Student: The target is a lipocalin-like domain-containing protein from Chitinophagaceae.

Target sequence: MKNILLFGFFFCTLAGCKKIIESTQENLVVKAMTDGQWKVTRFKRDTADVTANFAPYLFQFRTDNTVEALNNNAVESKGSWAADAAARTIVSSFNNNAALTLQLLNGTWTITNNSWTFVEAIQTVNGEVRTLRLDK

Starting binder sequence: DRLEILLFKRKFEQYEDFFRENGSPEEFEDFRRDFDEVFDNGGGEEEFRRFMRRFLEIFEQMDGEQREQIFQMYIPA

Computed backbone of the complex, before any changes:
Amino acid sequence: MKNILLFGFFFCTLAGCKKIIESTQENLVVKAMTDGQWKVTRFKRDTADVTANFAPYLFQFRTDNTVEALNNNAVESKGSWAADAAARTIVSSFNNNAALTLQLLNGTWTITNNSWTFVEAIQTVNGEVRTLRLDK
Amino acid sequence: DRLEILLFKRKFEQYEDFFRENGSPEEFEDFRRDFDEVFDNGGGEEEFRRFMRRFLEIFEQMDGEQREQIFQMYIPA
């Protein structure tokens, strides 16, 4: 849908309705992310496709802002995540002891396309453009 | 701004049958009353909060295709 949602723009400024709209949008994003487990189905570093490195992983997002990387259905690593619906971003952070593949997910991802069942996102890290697709 | 509210209201009305089918009769009547208070009766912040809360409750009952249609309305690509 390309129509601008009236809630976000019409109830702008200091009105409490703007905060309600933003809170509802974030609630919907959180519900989508925390419902089920996600698989990385595309990860590119510039033009290099490194999706296969993510093959063993499923990701469980939780409402307490944690995300678990599951390897063969066992938790391998825990990170944190947060959504900002107004900025259209999802931030994630796995610590520096996590597998290097998981650390590729760190940072602020700008959402470029989405549905209830997939997310496409982009991030630039030190000049390298990274693209990500998650499916569930 | 008023035009955009009317366009949203019109889009929401297109999904009225969907909301009726996915809630109990009582939940749908409560939802509709809250909707009318916001859009037809000049409701304020509390009425709008109640409307959005009711919407989320109905959204949790939707199936996958229904969720997709509504999700895109609020979280556009």

Tutor: All the structures and binding effects we discuss are computed, not measured.

Student: Should I prioritize E26->Q/F48->M when choosing which binders to make?

Tutor: Yes, predicted binding rises, and this variant becomes the current lead. The starting binder has no reliable placement on the target, whereas now M48, in binder helix 3, rests against target C12, C17, I20 and I21. Flexible methionine plausibly suits that nonpolar patch. Q26, in binder helix 2, makes no lasting contact, but the substitutions arrive together, so neither earns sole credit.

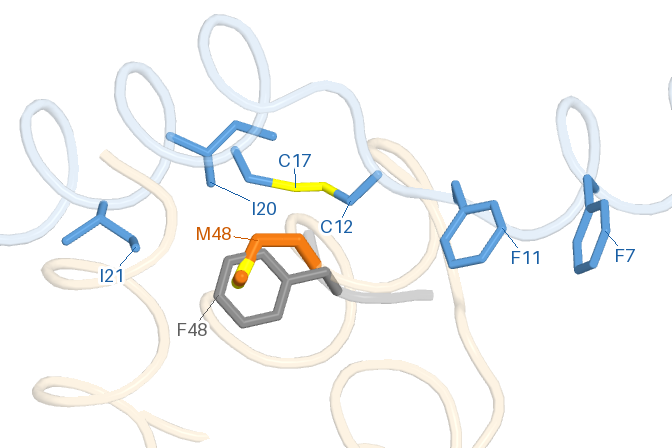
F48->M near target C12, C17, I20 and I21, with the old side chain gray, the new one orange and target residues blue. Only one of the repeated predictions is pictured each time, with dashes for its possible hydrogen bonds; a bond that most other predictions lack is treated as absent in the text.

Student: Is R67->A/E68->Q an improvement over the current lead?

Tutor: No, it's predicted to be a large step backward. In the lead's helix 4, R67 lies against target W116, while E68 hydrogen-bonds to target S115 and T117 and the backbone of W116 and T117. The variant no longer docks convincingly, suggesting that the long arginine, the glutamate's charge or both help secure it.

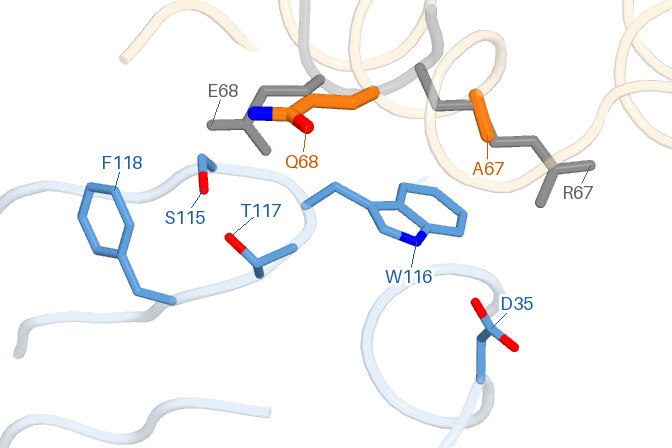
R67->A/E68->Q beside target D35, S115, W116 and T117.

Student: Would you keep E68->R/Q72->S or drop it?

Tutor: Drop it; modelled binding suffers badly. The binder's placement becomes uncertain again. Arginine cannot accept hydrogen bonds as binder E68 does, and serine may be too short to reach target S115, which Q72 touches from helix 4. Either could be responsible.

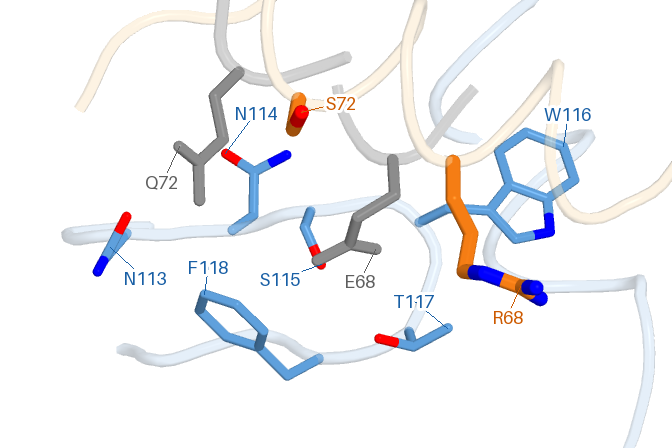
E68->R/Q72->S with target S115, W116 and T117.

Student: Choose one label for I75->S/A77->E: beneficial, detrimental, or neutral.

Tutor: Detrimental, by prediction. In the binder's terminal loop, I75 contacts target V29 and N114; serine hydrogen-bonds to N114 but gives up V29. Binder A77 grazes target R88, T112 and N113, while glutamate finds no stable partner. Binder M48 also loses target I21. Reduced nonpolar contact may explain the decline.

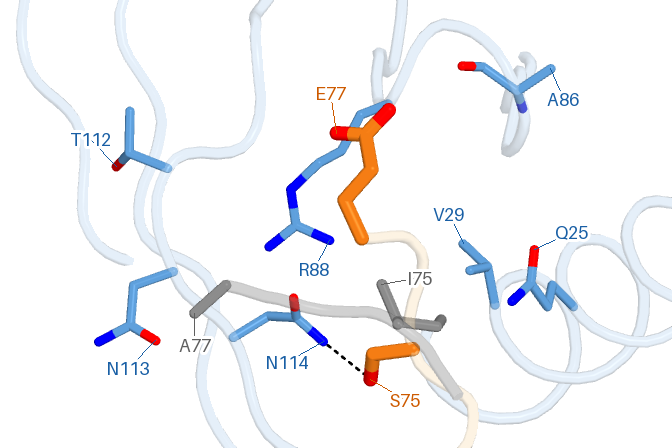
I75->S/A77->E among target V29, R88, N113 and N114.

Student: Does the Y74->F variant still hold onto the target as well as before?

Tutor: Yes, and it's predicted to hold far better. In binder helix 4, F74 keeps the tyrosine's contact with target L28 and its backbone hydrogen bond to Q25, and now also nestles against T24 and Q25. Shedding the hydroxyl probably lets the ring fit this helix without burying a polar group. Binder F55 gains target T24, and the binder's I75 backbone hydrogen-bonds to target N114. That apparently outweighs losing binder E4's salt bridge to target K18, binder G43's backbone bond to target C12 and binder M48's contact with target I21. The current lead now carries E26->Q/F48->M/Y74->F.

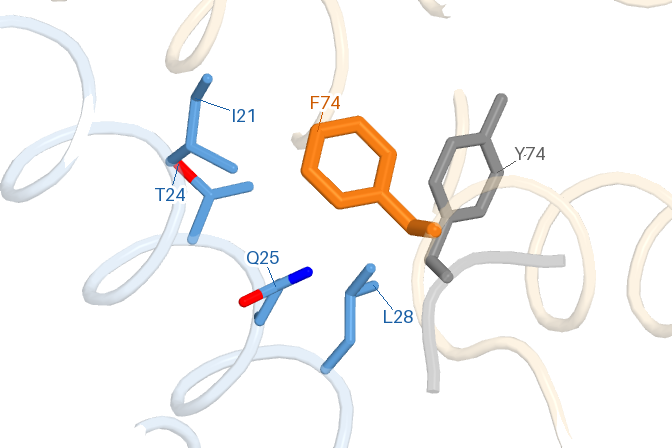
Y74->F alongside target I21, T24, Q25 and L28.

Student: Can you tell me whether I58->L/A77->N damages the interface?

Tutor: Yes, binding is expected to suffer. Position 58, in binder helix 3, has no persistent target contact either way. Binder N77 hydrogen-bonds to target N113 and touches N114, and other contacts appear elsewhere. However, binder E68 no longer nestles against target S115, nor binder F74 against target T24, and those losses may matter more.

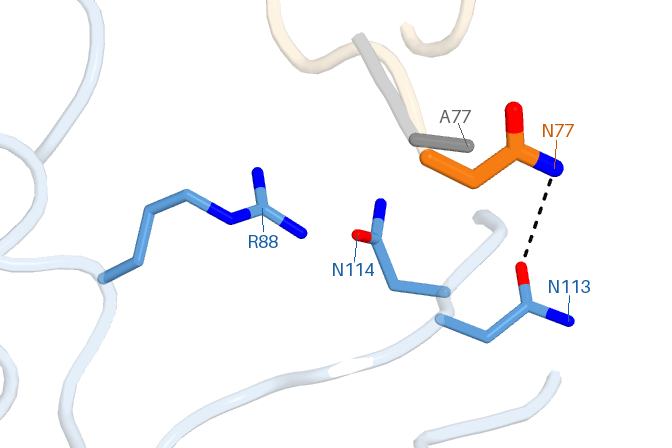
A77->N near target R88, N113 and N114.

Student: Should I prioritize E13->R/A77->N?

Tutor: No, predicted binding falls sharply. Binder N77 again hydrogen-bonds to target N113, while position 13, in binder helix 1, has no regular target partner with either charge. The contacts don't explain the drop.

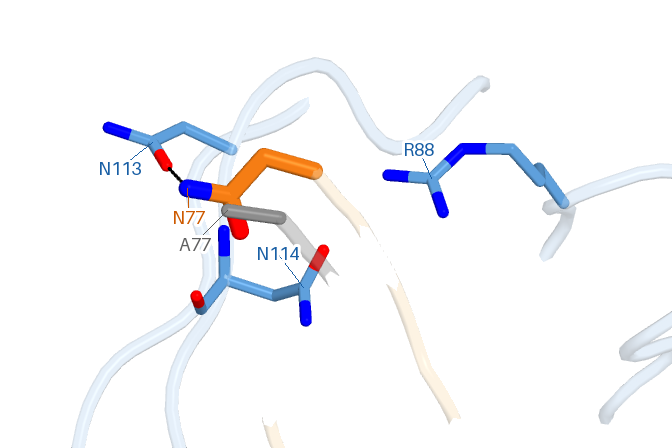
The A77->N substitution with target R88, N113 and N114.

Student: Is R49->Q/F71->M an improvement over the current lead?

Tutor: No, it's a major computed setback. Position 49, in binder helix 3, touches target I20 before and after. F71, in helix 4, spans target L28, A32, S115 and W116, but methionine reaches only L28 and W116. Binder E60, F74 and I75 also lose contacts. The ring may fill this space better, though the pair doesn't isolate its effect.

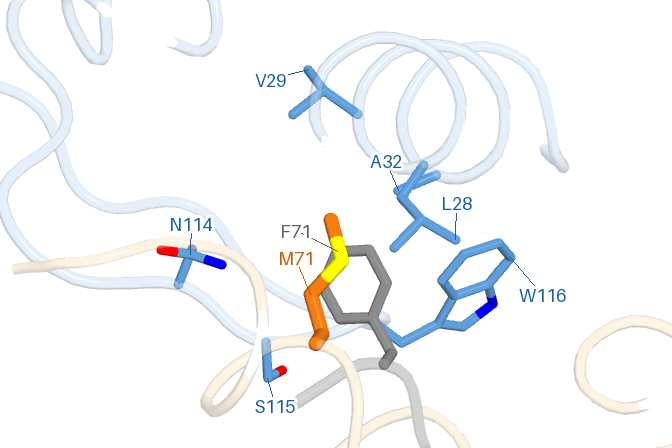
F71->M amid target L28, A32, S115 and W116.

Student: Would you keep or drop A77->N on its own?

Tutor: Drop it; predicted binding weakens. Where alanine only skims the target, asparagine lies against target N113 and N114, hydrogen-bonding to the former and to the latter's backbone. Yet binder F74 loses target T24. Exposed hydrogen bonds compete with water, so they may not repay a disturbed fit nearby.

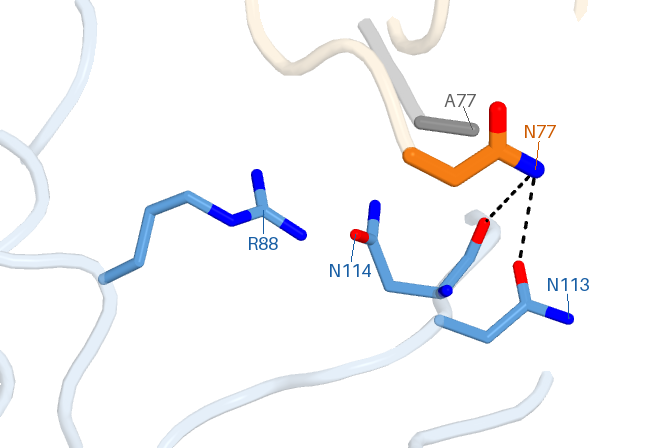
A77->N beside target R88, N113 and N114.

Student: Is L6->F/E60->Y beneficial, detrimental, or neutral?

Tutor: Detrimental, as modelled. E60, in binder helix 3, forms a salt bridge with target K31; tyrosine still touches that lysine but cannot pair with its charge. Binder I75 also loses its backbone bond to target N114, although it and F74 gain nonpolar contacts. The lost polar links are a plausible cause, but position 6, off the interface in binder helix 1, could contribute.

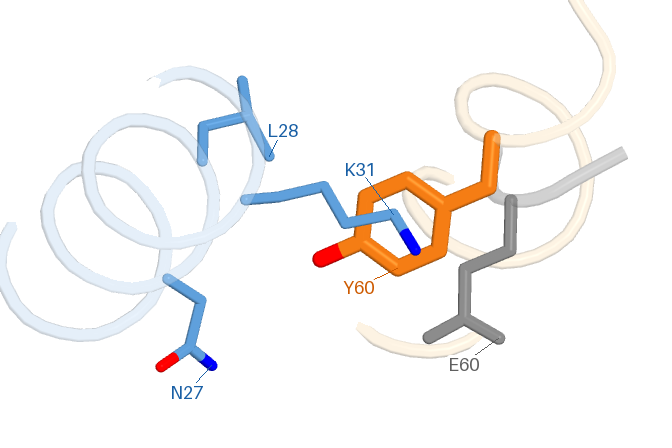
E60->Y with target N27, L28 and K31.

Student: Does I75->L hold onto the target as well as the current lead?

Tutor: No, it's predicted to hold much less well. Binder I75 touches target Q25 and V29 and bonds through its backbone to N114. Leucine keeps only V29, and a restored salt bridge from binder E4 to target K18 doesn't compensate. Since the side chains are isomers, shape probably matters: isoleucine's branch near the backbone may help position the loop.

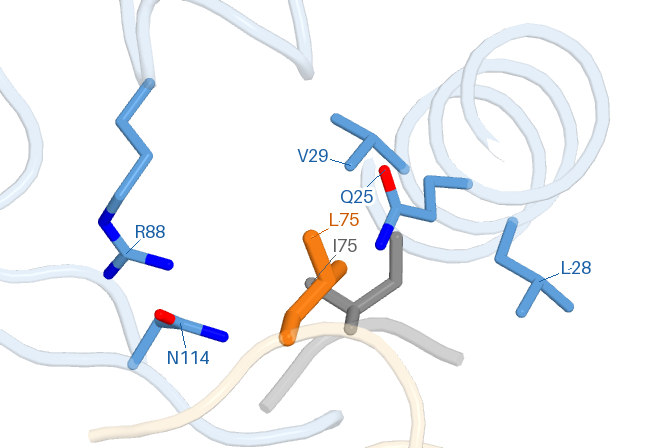
I75->L near target Q25, V29 and N114.

Student: Would you say E13->F damages the interface?

Tutor: Yes, computed binding suffers greatly. Neither residue consistently reaches the target, though binder F55 loses target L28. Both variants replacing E13 fare poorly, so this glutamate may support the binder's own structure, but the contacts don't establish that.

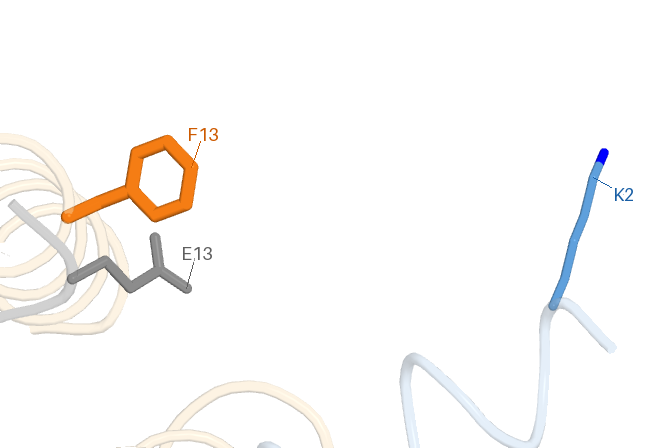
E13->F shown with target K2.

Student: Should G42->P/F55->Q be a priority to make?

Tutor: No, predicted binding falls steeply, and no dependable docking remains. F55, in binder helix 3, covers target T24 and L28, a job polar glutamine probably does poorly. G42 only brushes target F11, but proline could strain that binder loop. Their effects can't be separated here.

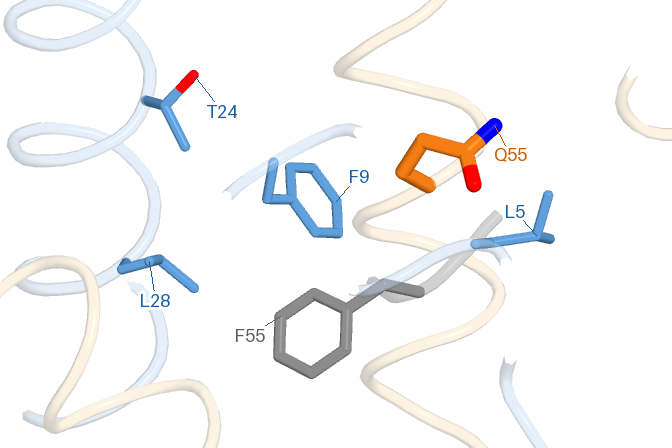
F55->Q with target L5, F9, T24 and L28.

Student: Does I5->Q/F71->W improve on the current lead?

Tutor: No, it's a big step backward in the predictions, leaving the binder without a clear placement. Tryptophan may be too bulky for binder F71's niche among target L28, A32, S115 and W116. I5, in binder helix 1, only grazes target C17 and I21, but making it polar could also cost something.

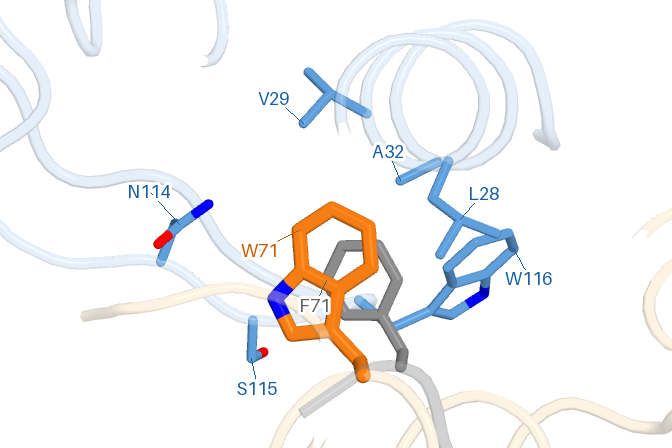
F71->W among target L28, A32, S115 and W116.

Student: Would you keep the I5->F variant or drop it?

Tutor: Drop it; expected binding is far weaker. Phenylalanine turns isoleucine's glancing contact with target C17 and I21 into nothing lasting, and binder F74 loses target T24. The larger ring might shift the binder's helices, though the contacts say little about why the cost is so high.

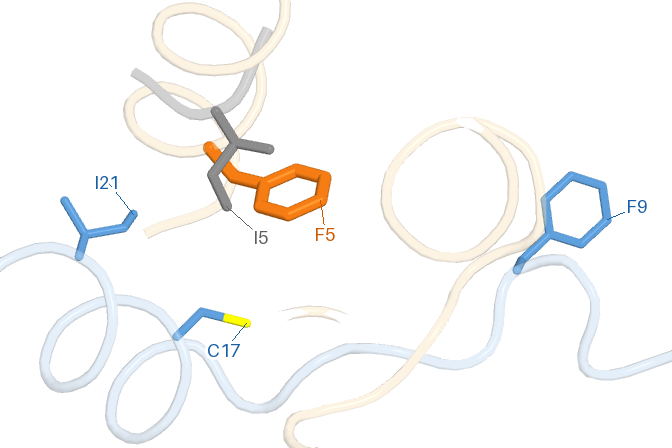
I5->F near target F9, C17 and I21.

Student: Which label fits F55->M: beneficial, detrimental, or neutral?

Tutor: Detrimental, according to the prediction. Binder F55 rests on target T24 and L28, whereas methionine holds neither consistently. Being nonpolar seems insufficient here; the broad, rigid ring probably provides the fit.

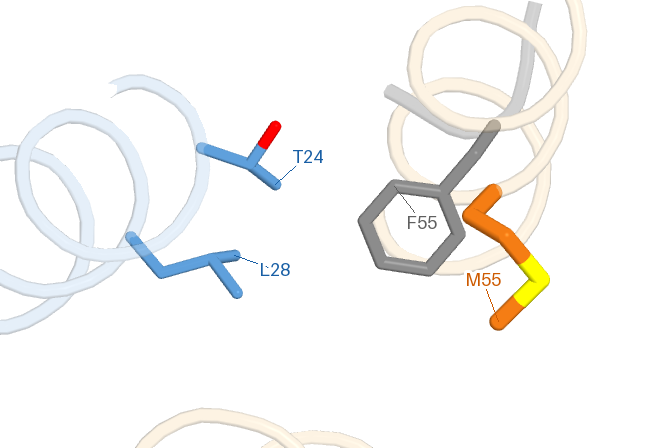
F55->M beside target T24 and L28.

Student: Does the F59->L variant hold on as well as before?

Tutor: No, its modelled hold is much weaker. From binder helix 3, F59 bridges target L28 and W116, while the smaller leucine retains only W116. Binder E45 loses target G16 and I20, and binder R49 loses I20 too, as helix 1 gains contacts. That suggests the binder shifts when the ring is removed.

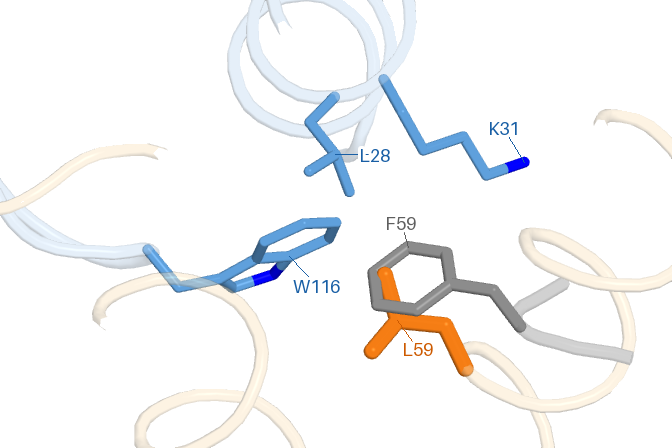
F59->L with target L28, K31 and W116.

Student: Could you tell me whether M52->A damages the interface?

Tutor: Yes, predicted binding suffers severely. M52, in binder helix 3, stretches across target I20 and T24, but alanine reaches only T24, and binder F74 loses that threonine. New contacts from binder E4 and I5 don't compensate. Shortening the side chain likely leaves a gap along the target helix.

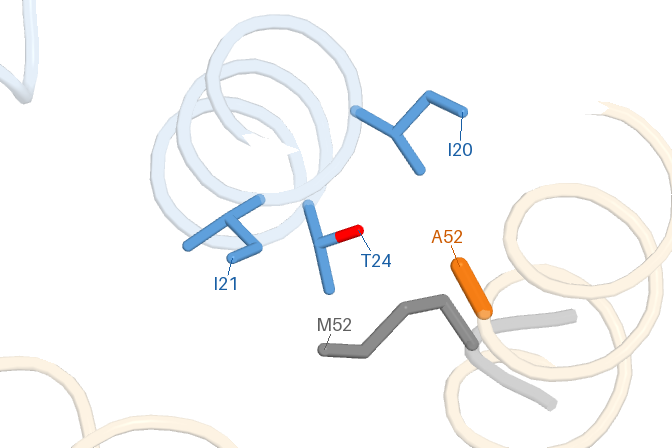
M52->A alongside target I20, I21 and T24.

Student: Should I prioritize F39->W/A77->H?

Tutor: No, computed binding falls a long way. Position 39, in binder helix 2, stays off the interface, and histidine, like alanine, merely skims target R88, N113 and N114. Elsewhere, binder F74 loses target T24, binder I75 loses its bond to target N114, and binder E4 approaches the like-charged target E22. The harm looks indirect and could come from either substitution.

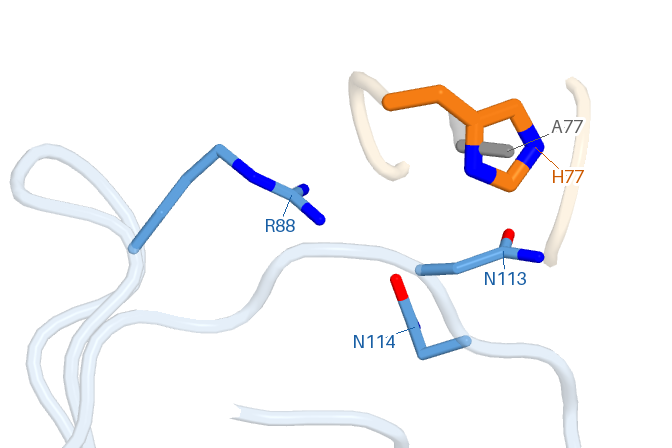
A77->H near target R88, N113 and N114.

Student: Which design comes out best overall?

Tutor: The E26->Q/F48->M/Y74->F variant, which has a confidently modelled interface and is predicted to bind far better than the start.

Its sequence is: DRLEILLFKRKFEQYEDFFRENGSPQEFEDFRRDFDEVFDNGGGEEEMRRFMRRFLEIFEQMDGEQREQIFQMFIPA

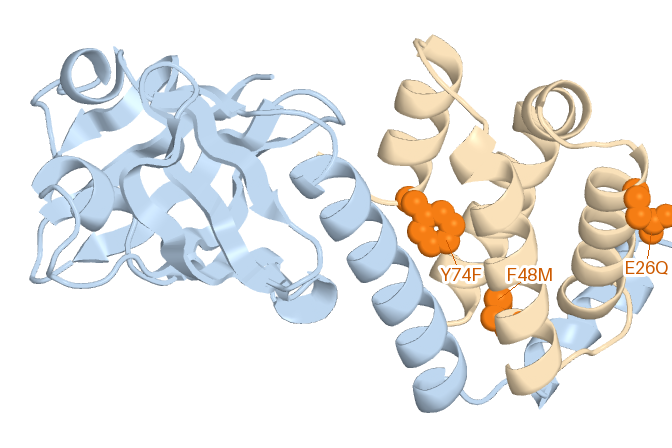
The whole final complex, with the target pale blue, the binder pale orange and the side chains from E26->Q/F48->M/Y74->F as orange spheres.

Student: What does this target want from a binder?

Tutor: The predictions favor a closely fitted nonpolar face on binder helices 3 and 4. Flexible methionines at binder 48 and 52 together cover target C17, I20 and T24. Phenylalanines at binder 55, 59, 71 and 74 surround target L28, with 59 and 71 also reaching target W116, and 55 and 74 reaching target T24. Isoleucine is favored at binder 75, against target Q25 and V29, with its backbone bonded to N114.

Around that face, the modelled interface uses matched polar partners: binder E60 with target K31, binder R67 with target D35 and W116, and binder E68 with the backbone of target W116. These binder residues change only in paired substitutions, so their individual importance is less certain.

The predictions argue against tyrosine at binder 74, shortening M52, replacing those phenylalanines, or treating leucine as equivalent to I75. They also discourage trading nonpolar fit for extra hydrogen bonds at binder 77, and assuming that positions with little target contact, such as binder I5 and E13, are free to change.